# Recognition of a DUF4440 domain-containing protein by a nanobody

The target was a DUF4440 domain-containing protein from Euryarchaeota.

Target sequence: MTLPGTPGPLATVLLAHEKARARAWKEKNTRALDVLLAPDFVEINALGRFSKKEVLKTLLPSLTLHEFIISDPRMVVASPDAAVLIYQCIEDITLKGQRIFGTFHVAAHYAKRENKWVLLVWQITPVSC

Starting nanobody, numbered sequentially rather than by an antibody scheme: EVQLVESGGGLVQPGGSLRLSCTTSTSISNLHAMGWYRQAPGKQRELVASIYIIGLIRYADSMKGRFTISRDNARNTVFLEMNNLTTEDTAVYYCNAYRLTRHGYGVEYWGQGTQVTVSS

The two are predicted to dock like this:
């Protein structure tokens, strides 16, 4: 199954997971986010590298997500149990009173563990200087 | 654009203590992270401690328990309290700051450094 146009079944599932992740951030729903993230989850963003615990306990409460608009999703399948969803997004946040708004690339690394797809690594990078 | 000025270095005997200060030319609430690095002669510059606007503090493993980083927003100052110093702590200590632009890019700033010498 190839992009663009109609995503395949796995791409549809992982895209739905990414939308659920964004919704959990907007709502500050720690429990919903905890379920989506692997126990060994890592986020890489412009502030650095953060463990699952640091994301849930420190980053999530410090950041308000106003908008997260996904476009141009693509998927790389590494194995039946490992895939990367790559997309562009518009992200609008306030971080400790400071507004950050722009276009970014995301690589969202998923693995199937215990018959559930969980997010292992989430990396976000600004598109232009 | 952002200037960082370190102070508080000097000569101290083993087992002694020092407090380093770093004062910024901007409000430190505008800086997403600040920290201390050090460089001993012939060695690579290494992280000592970082303090993030989001509330995280990180220490290099060898400094845990002896060094404490803190900030005073009203004075635009970050401190490093150093206790139980040994000759291995002799280095130039640099203040570092990191700011995200409104578009999410990082900009990094460095001070000129302050010498810490631990010697009998």
């Amino acid at each position: 199954m190839t992009l663009p146009g109609t995503p395949g079944p796995l791409a549809t599932v992982l895209l739905a997971h990414e939308k659920a992740r964004a919704r959990a951030w907007k709502e500050k729903n720690t429990r919903a986010l905890d379920v989506l993230l692997a126990p060994d989850f890592v986020e890489i963003n412009a502030l650095g590298r953060f463990s699952k615990k640091e994301v849930l306990k420190t980053l999530l409460p410090s950041l308000t997500l106003h908008e997260f608009i996904i476009s141009d999703p693509r998927m790389v399948v590494a194995s039946p149990d490992a895939a990367v969803l790559i997309y562009q997004c518009i992200e609008d946040i306030t971080l400790k009173g400071q507004r950050i708004f722009g276009t970014f690339h995301v690589a969202a690394h998923y693995a199937k563990r215990e018959n559930k797809w969980v997010l292992l690594v989430w990396q976000i990078t600004p598109v232009s200087c | 654009e952002v200037q960082l000025v370190e102070s508080g270095g000097g000569l101290v005997q083993p087992g002694g203590s020092l407090r380093l200060s770093c004062t910024t030319s901007t409000s430190i609430s505008n800086l997403h992270a600040m920290g201390w690095y050090r460089q001993a002669p012939g060695k690579q510059r290494e992280l000592v401690a970082s303090i993030y606007i989001i509330g995280l503090i990180r220490y290099a493993d060898s400094m845990k328990g002896r060094f404490t980083i803190s900030r005073d927003n009203a004075r635009n100052t970050v401190f490093l309290e150093m206790n139980n110093l040994t000759t291995e702590d002799t280095a130039v200590y640099y203040c570092n700051a990191y700011r995200l632009t409104r578009h999410g890019y990082g900009v990094e700033y460095w001070g000129q450094g302050t010498q810490v010498t631990v010697s009998s």

All structures and effects on binding described here were computed, not measured.

## CDR3 and the target's loops and strand

The first design carried the substitution Y98L in the nanobody's CDR3. Y98 had rested against target A46 and L47 and formed a hydrogen bond to the A46 backbone. The change was predicted to boost binding, and this design became the template, the best so far and the basis for further substitutions. L98 kept only the contact with target L47. A smaller nonpolar side chain may have fitted more easily beside this loop, although the contacts alone did not explain the gain.

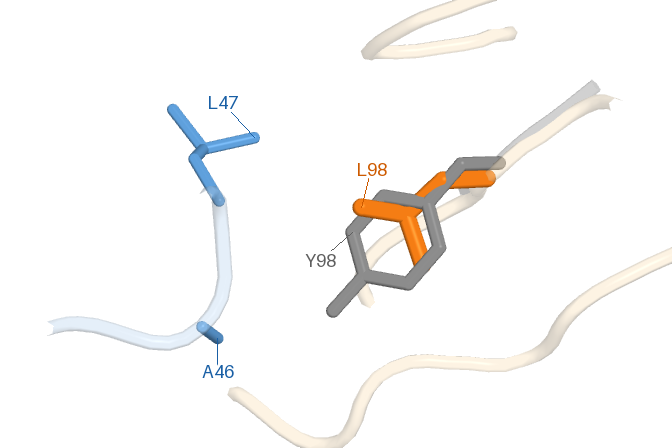
Y98L beside target A46 and L47, with the old side chain in gray, the new one in orange and target residues in blue. In every panel, a dashed line is a polar contact in that particular model; the text counts only contacts that most of the models share.

The next design combined R102P and H103R. Both original residues had hydrogen-bonded to the backbone of target F101, R102 through its own main chain. The pair was expected to reduce affinity sharply and was dropped. No reliable binding arrangement emerged, so a disturbed pairing with the target strand was only a possible explanation.

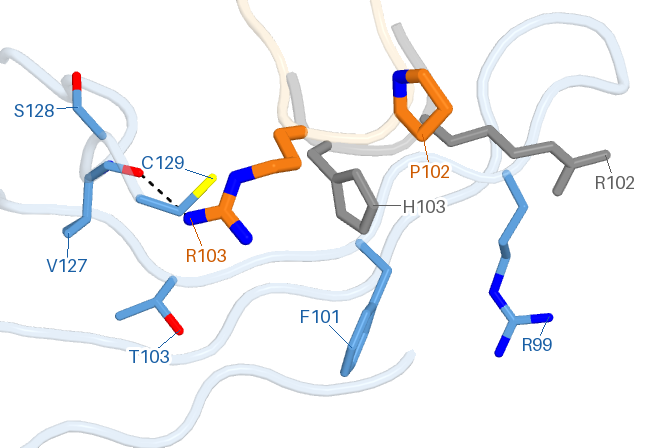
R102P and H103R near target R99, F101, T103 and V127 to C129.

## The CDR2 patch and the target's C-terminal tail

In CDR2, L56R was paired with R58Y. L56 had lain against target F50 and E54, while R58 had formed a salt bridge with E54 and a hydrogen bond to the backbone of target R49. This design was predicted to bind far more weakly, and the template stood. The nanobody could not be placed with confidence. Losing the salt bridge, putting a charge beside an aromatic ring, or both could have been responsible.

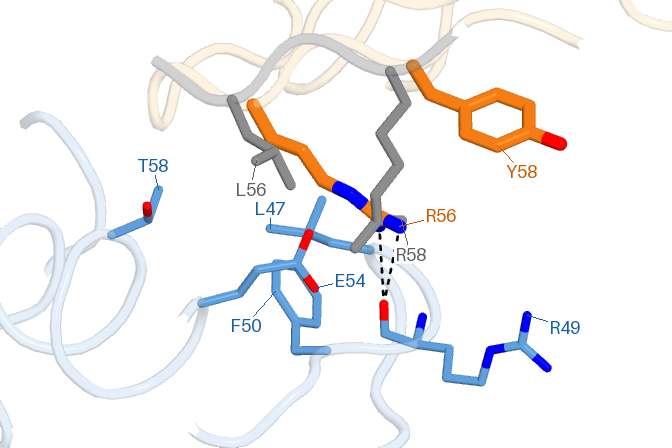
L56R and R58Y with target L47, R49, F50, E54 and T58.

Another design joined L56M, at the same F50 and E54 patch, with Y105L. The nanobody's Y105 had touched target P126 and C129 and hydrogen-bonded to the backbone of S128 and C129. Predicted affinity was essentially unchanged, and neither substitution was kept. M56 preserved the contacts of leucine, whereas L105 retained only target P126. Nonpolar contact with the proline may therefore have mattered more than hydrogen bonds to the tail.

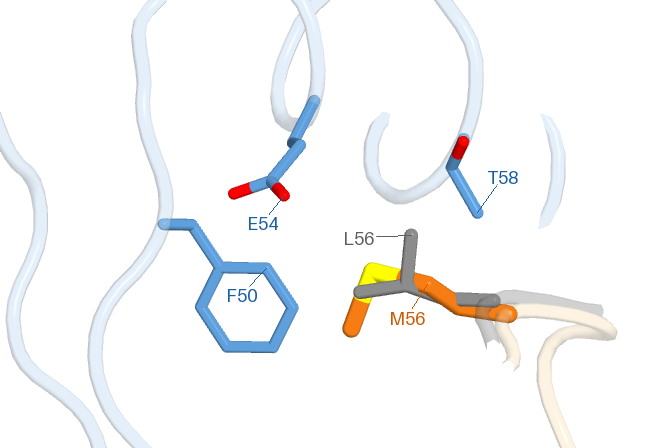
L56M with target F50, E54 and T58.

L100F and Y105S came next, replacing the leucine that met target A46, L47 and I100 and the tyrosine that held the tail. Together they were predicted to diminish binding greatly, and both were discarded. F100 kept the same partners, but S105 only grazed target P126. Elsewhere, nanobody H32 lost target L47 and nanobody I54 gained target L95. Serine may have been too small to cover the proline, or phenylalanine too bulky for its site.

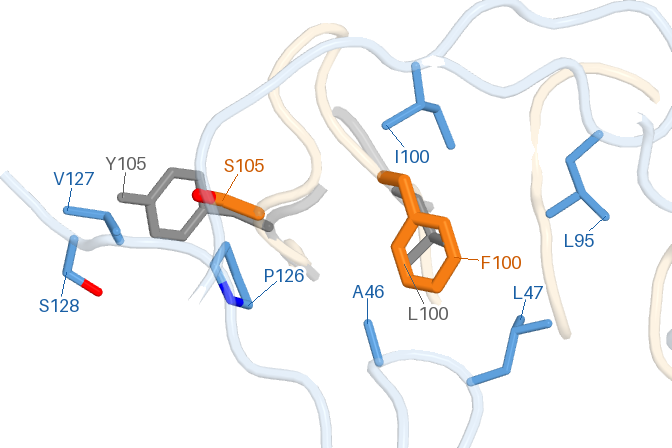
L100F and Y105S among target A46, L47, L95, I100 and P126 to S128.

## Around target L47 and the strand from Q98 to F101

A33I in CDR1 was then combined with H103R. A33 had made no steady contact, and H103 had bonded to the backbone of target F101. The design was predicted to bind more tightly and became the template. I33 reached target L47, which nanobody L98 now left, while R103 gave up the hydrogen bond and merely brushed the strand and tail. Nanobody Y52 and I54 gained contacts with target F50 and L95, respectively. Better nonpolar packing was a plausible cause, although this comparison did not separate the substitutions.

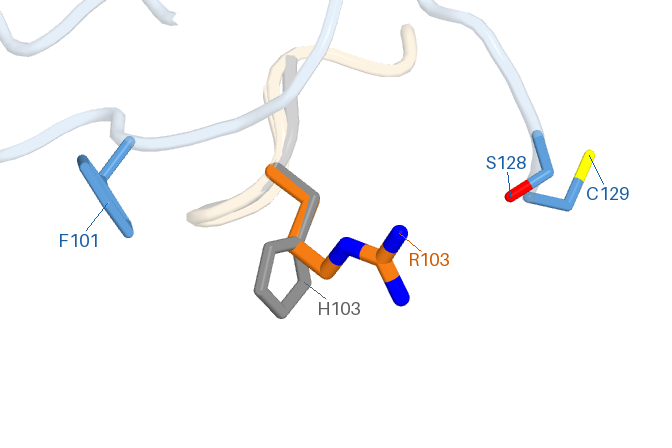
H103R near target F101, S128 and C129.

R102P then returned alone, at the residue whose main chain paired with target F101. It was expected to leave affinity about the same and was not adopted. The backbone hydrogen bond survived, presumably through the carbonyl, since proline has no amide hydrogen to donate. This design differed from the earlier R102P and H103R design only by A33I, which suggested that I33 helped the interface tolerate that pair.

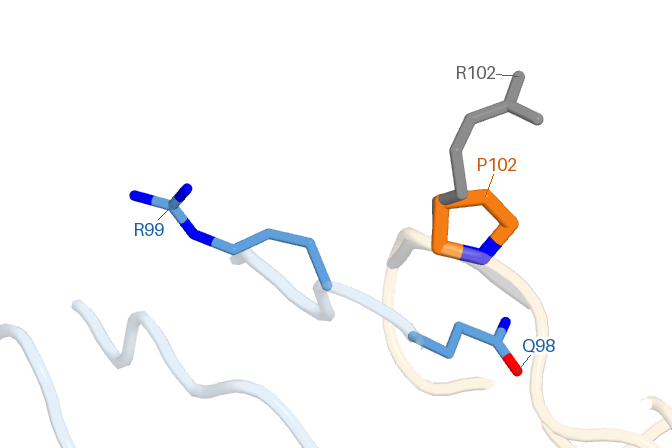
R102P beside target Q98 and R99.

The neighbouring substitution T101I altered a residue that had only skimmed target I100. It was predicted to diminish binding severely, leaving the template in place. I101 touched the target just as lightly, and nanobody Y105 lost its packing against target C129. These small changes hardly explained the result; the threonine may have supported the shape of CDR3.

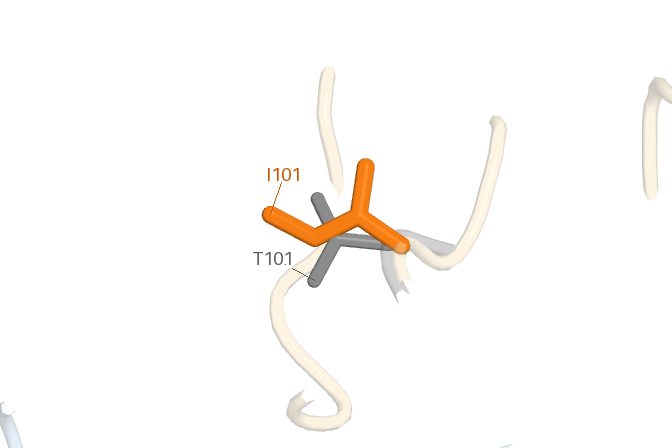
T101I, with no target residue close enough to be drawn.

S29G and I53T were made together. S29 had formed a backbone hydrogen bond with target Q98, and I53 had leaned on target K96. Much weaker binding was predicted, and the pair was set aside. The model gave no dependable pose from which to read contacts. Glycine may have loosened CDR1, or threonine may have offered too little nonpolar surface to the hydrocarbon part of the lysine.

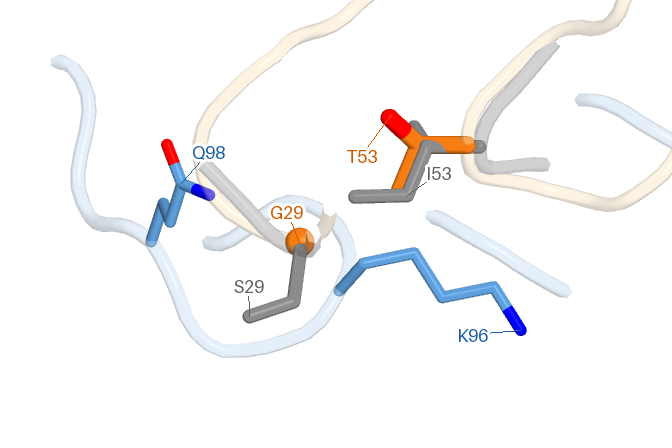
S29G and I53T laid onto the template's pose, near target K96 and Q98.

The following design carried Y52V and R102Q. Y52 had contacted target F50, and R102 had paired with the backbone of target F101. Predicted binding stayed level, so the template was retained. V52 touched target L47 instead, nanobody I54 lost target L95, and Q102 kept the backbone bond. Position 102 again appeared to act through its main chain, while the new valine contact may have offset those lost.

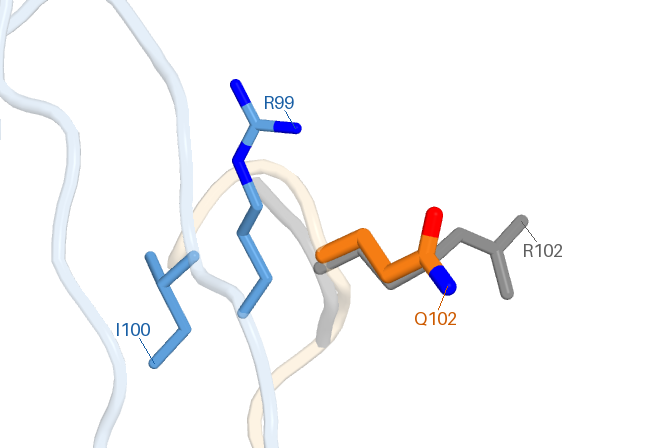
R102Q with target R99 and I100.

## CDR1 and CDR3 near target A46 and Q98

H32N was next paired with G106P. In the template, H32 had touched target L47 and L95 and hydrogen-bonded to Q98, while G106 had no steady partner. The substitutions were expected to enhance affinity, and both entered the template. N32 kept target L47 and the Q98 bond but released L95. P106 settled against target A46, which nanobody L100 no longer touched, and Y105 added a hydrogen bond to the backbone of target V127. Proline may have stiffened CDR3 in a favorable shape, but asparagine could also have contributed.

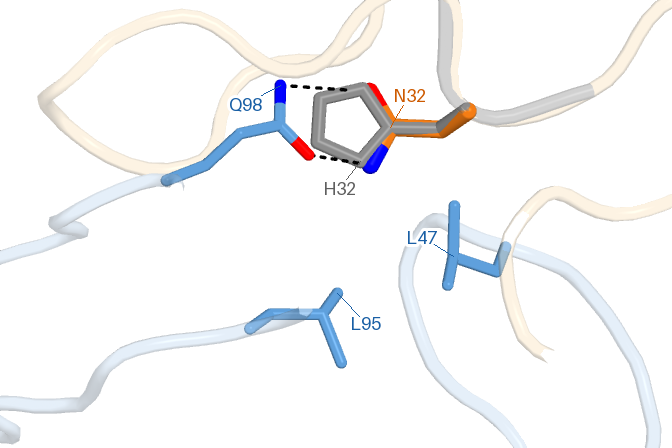
H32N with target L47, L95 and Q98.

G104Y replaced another CDR3 glycine, which had lain just within reach of target A46, I100, F104 and P126. This design was predicted to bind far more weakly and was not pursued. The tyrosine pressed against target N45, A46, I100 and F104, and nanobody L100 regained A46 and added a backbone hydrogen bond with target Q98. However, nanobody P106 lost A46, and Y105 lost its bond to target S128. Despite its new contacts, the ring probably displaced a loop that relied on the small size or flexibility of glycine.

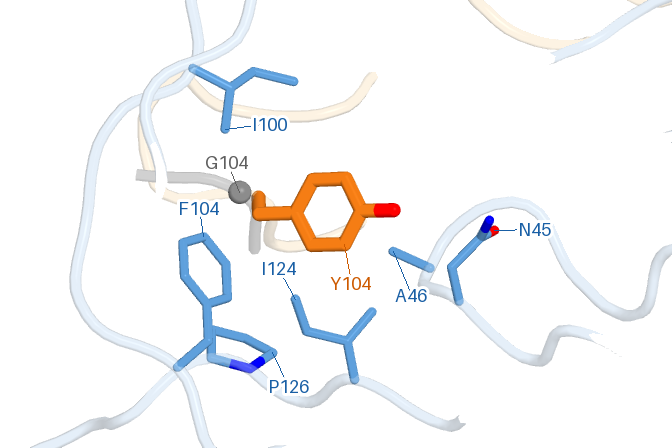
G104Y among target N45, A46, I100, F104, I124 and P126.

## Across the three binding loops

I28L, at a CDR1 position without steady target contact, was combined with R102P at the backbone link to target F101. No appreciable change in affinity was expected, and the template remained. L28 likewise found no partner, P102 kept the link, and nanobody S29 recovered a backbone hydrogen bond with target Q98. Exchanging similar side chains away from the contact surface apparently mattered little.

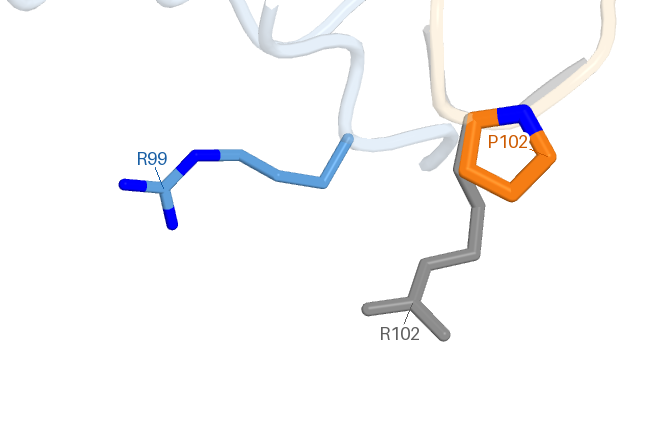
R102P beside target R99.

R58F and L100F were then introduced together. R58 had bonded to target E54 and the R49 backbone, and L100 had rested on target L47 and I100. The combination was expected to reduce affinity greatly and was rejected. No trustworthy pose was obtained. Phenylalanine could not reproduce the polar bonds of arginine and may have crowded position 100. Every design that altered either position fared poorly, but neither was ever changed alone.

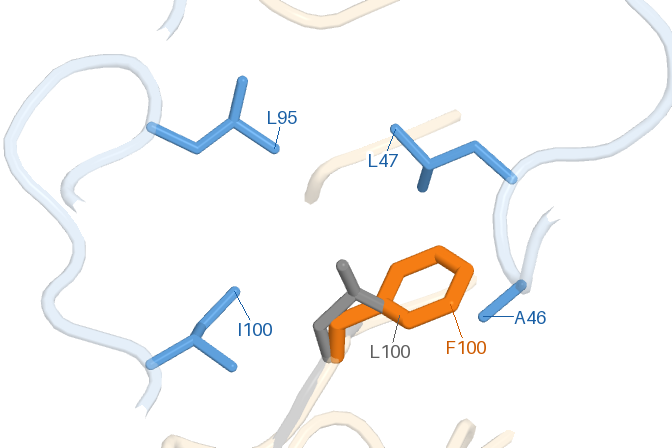
L100F laid onto the template's pose, with target A46, L47, L95 and I100.

L31I was also tried with R102P. L31 had lacked a steady contact, and R102 had still paired with target F101. The design was predicted to bind about as tightly as the template and did not replace it. I31 lightly touched target Q98, nanobody N30 gained a backbone hydrogen bond with that residue, and P102 maintained the pairing. These adjustments seemed too peripheral to alter the fit.

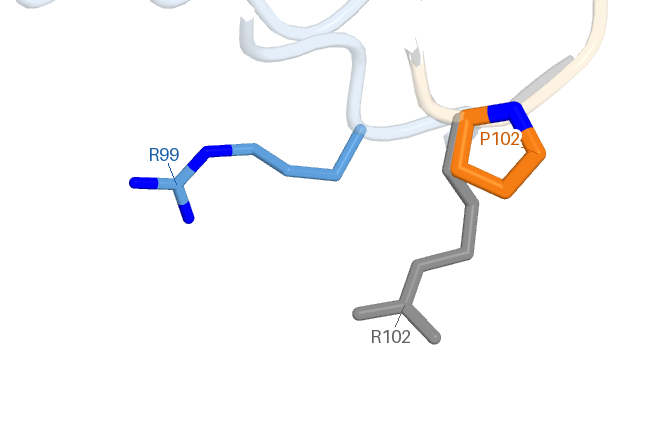
R102P with neighbouring target R99.

## The assembled interface

The best design carried H32N, A33I, Y98L, H103R and G106P. Its interface was modelled with confidence, and it was predicted to bind far more tightly than the starting nanobody.

Its sequence: EVQLVESGGGLVQPGGSLRLSCTTSTSISNLNIMGWYRQAPGKQRELVASIYIIGLIRYADSMKGRFTISRDNARNTVFLEMNNLTTEDTAVYYCNALRLTRRGYPVEYWGQGTQVTVSS

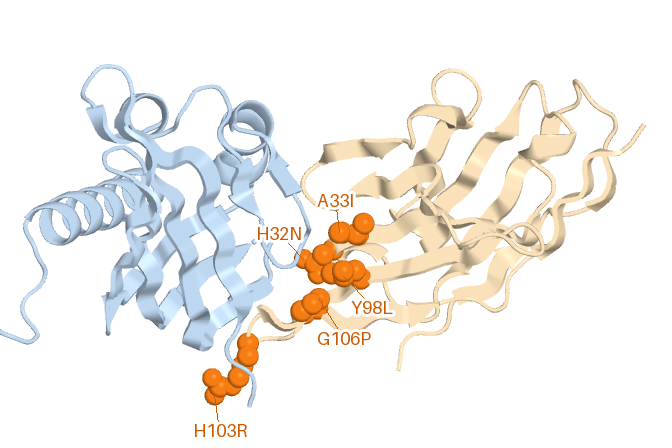
The final complex, with the target in pale blue, the nanobody in pale orange and side chains that differ from the start as orange spheres.

The predictions favored moderately sized nonpolar side chains around target A46 and L47. Nanobody I33 and L100 covered L47, P106 met A46, and leucine was preferred to tyrosine at position 98. In CDR2, Y52, I54 and L56 surrounded target F50, the latter two also reaching the adjacent helix, while I53 lay against target K96. Valine at 52 and methionine at 56 were tolerated.

Polar contacts framed this surface in the favored design. Nanobody R58 paired with target E54, N32 bonded to target Q98, and position 102 met the backbone of target F101, accepting arginine, glutamine or proline in designs containing I33. Y105 held the target's tail, although leucine also served.

The predictions argued most directly against isoleucine at nanobody position 101 and tyrosine in place of G104. With less certainty, because the substitutions came in pairs, they also disfavored aromatic residues at 58 or 100, a positive charge at 56, glycine at 29, and small polar side chains at 53 or 105.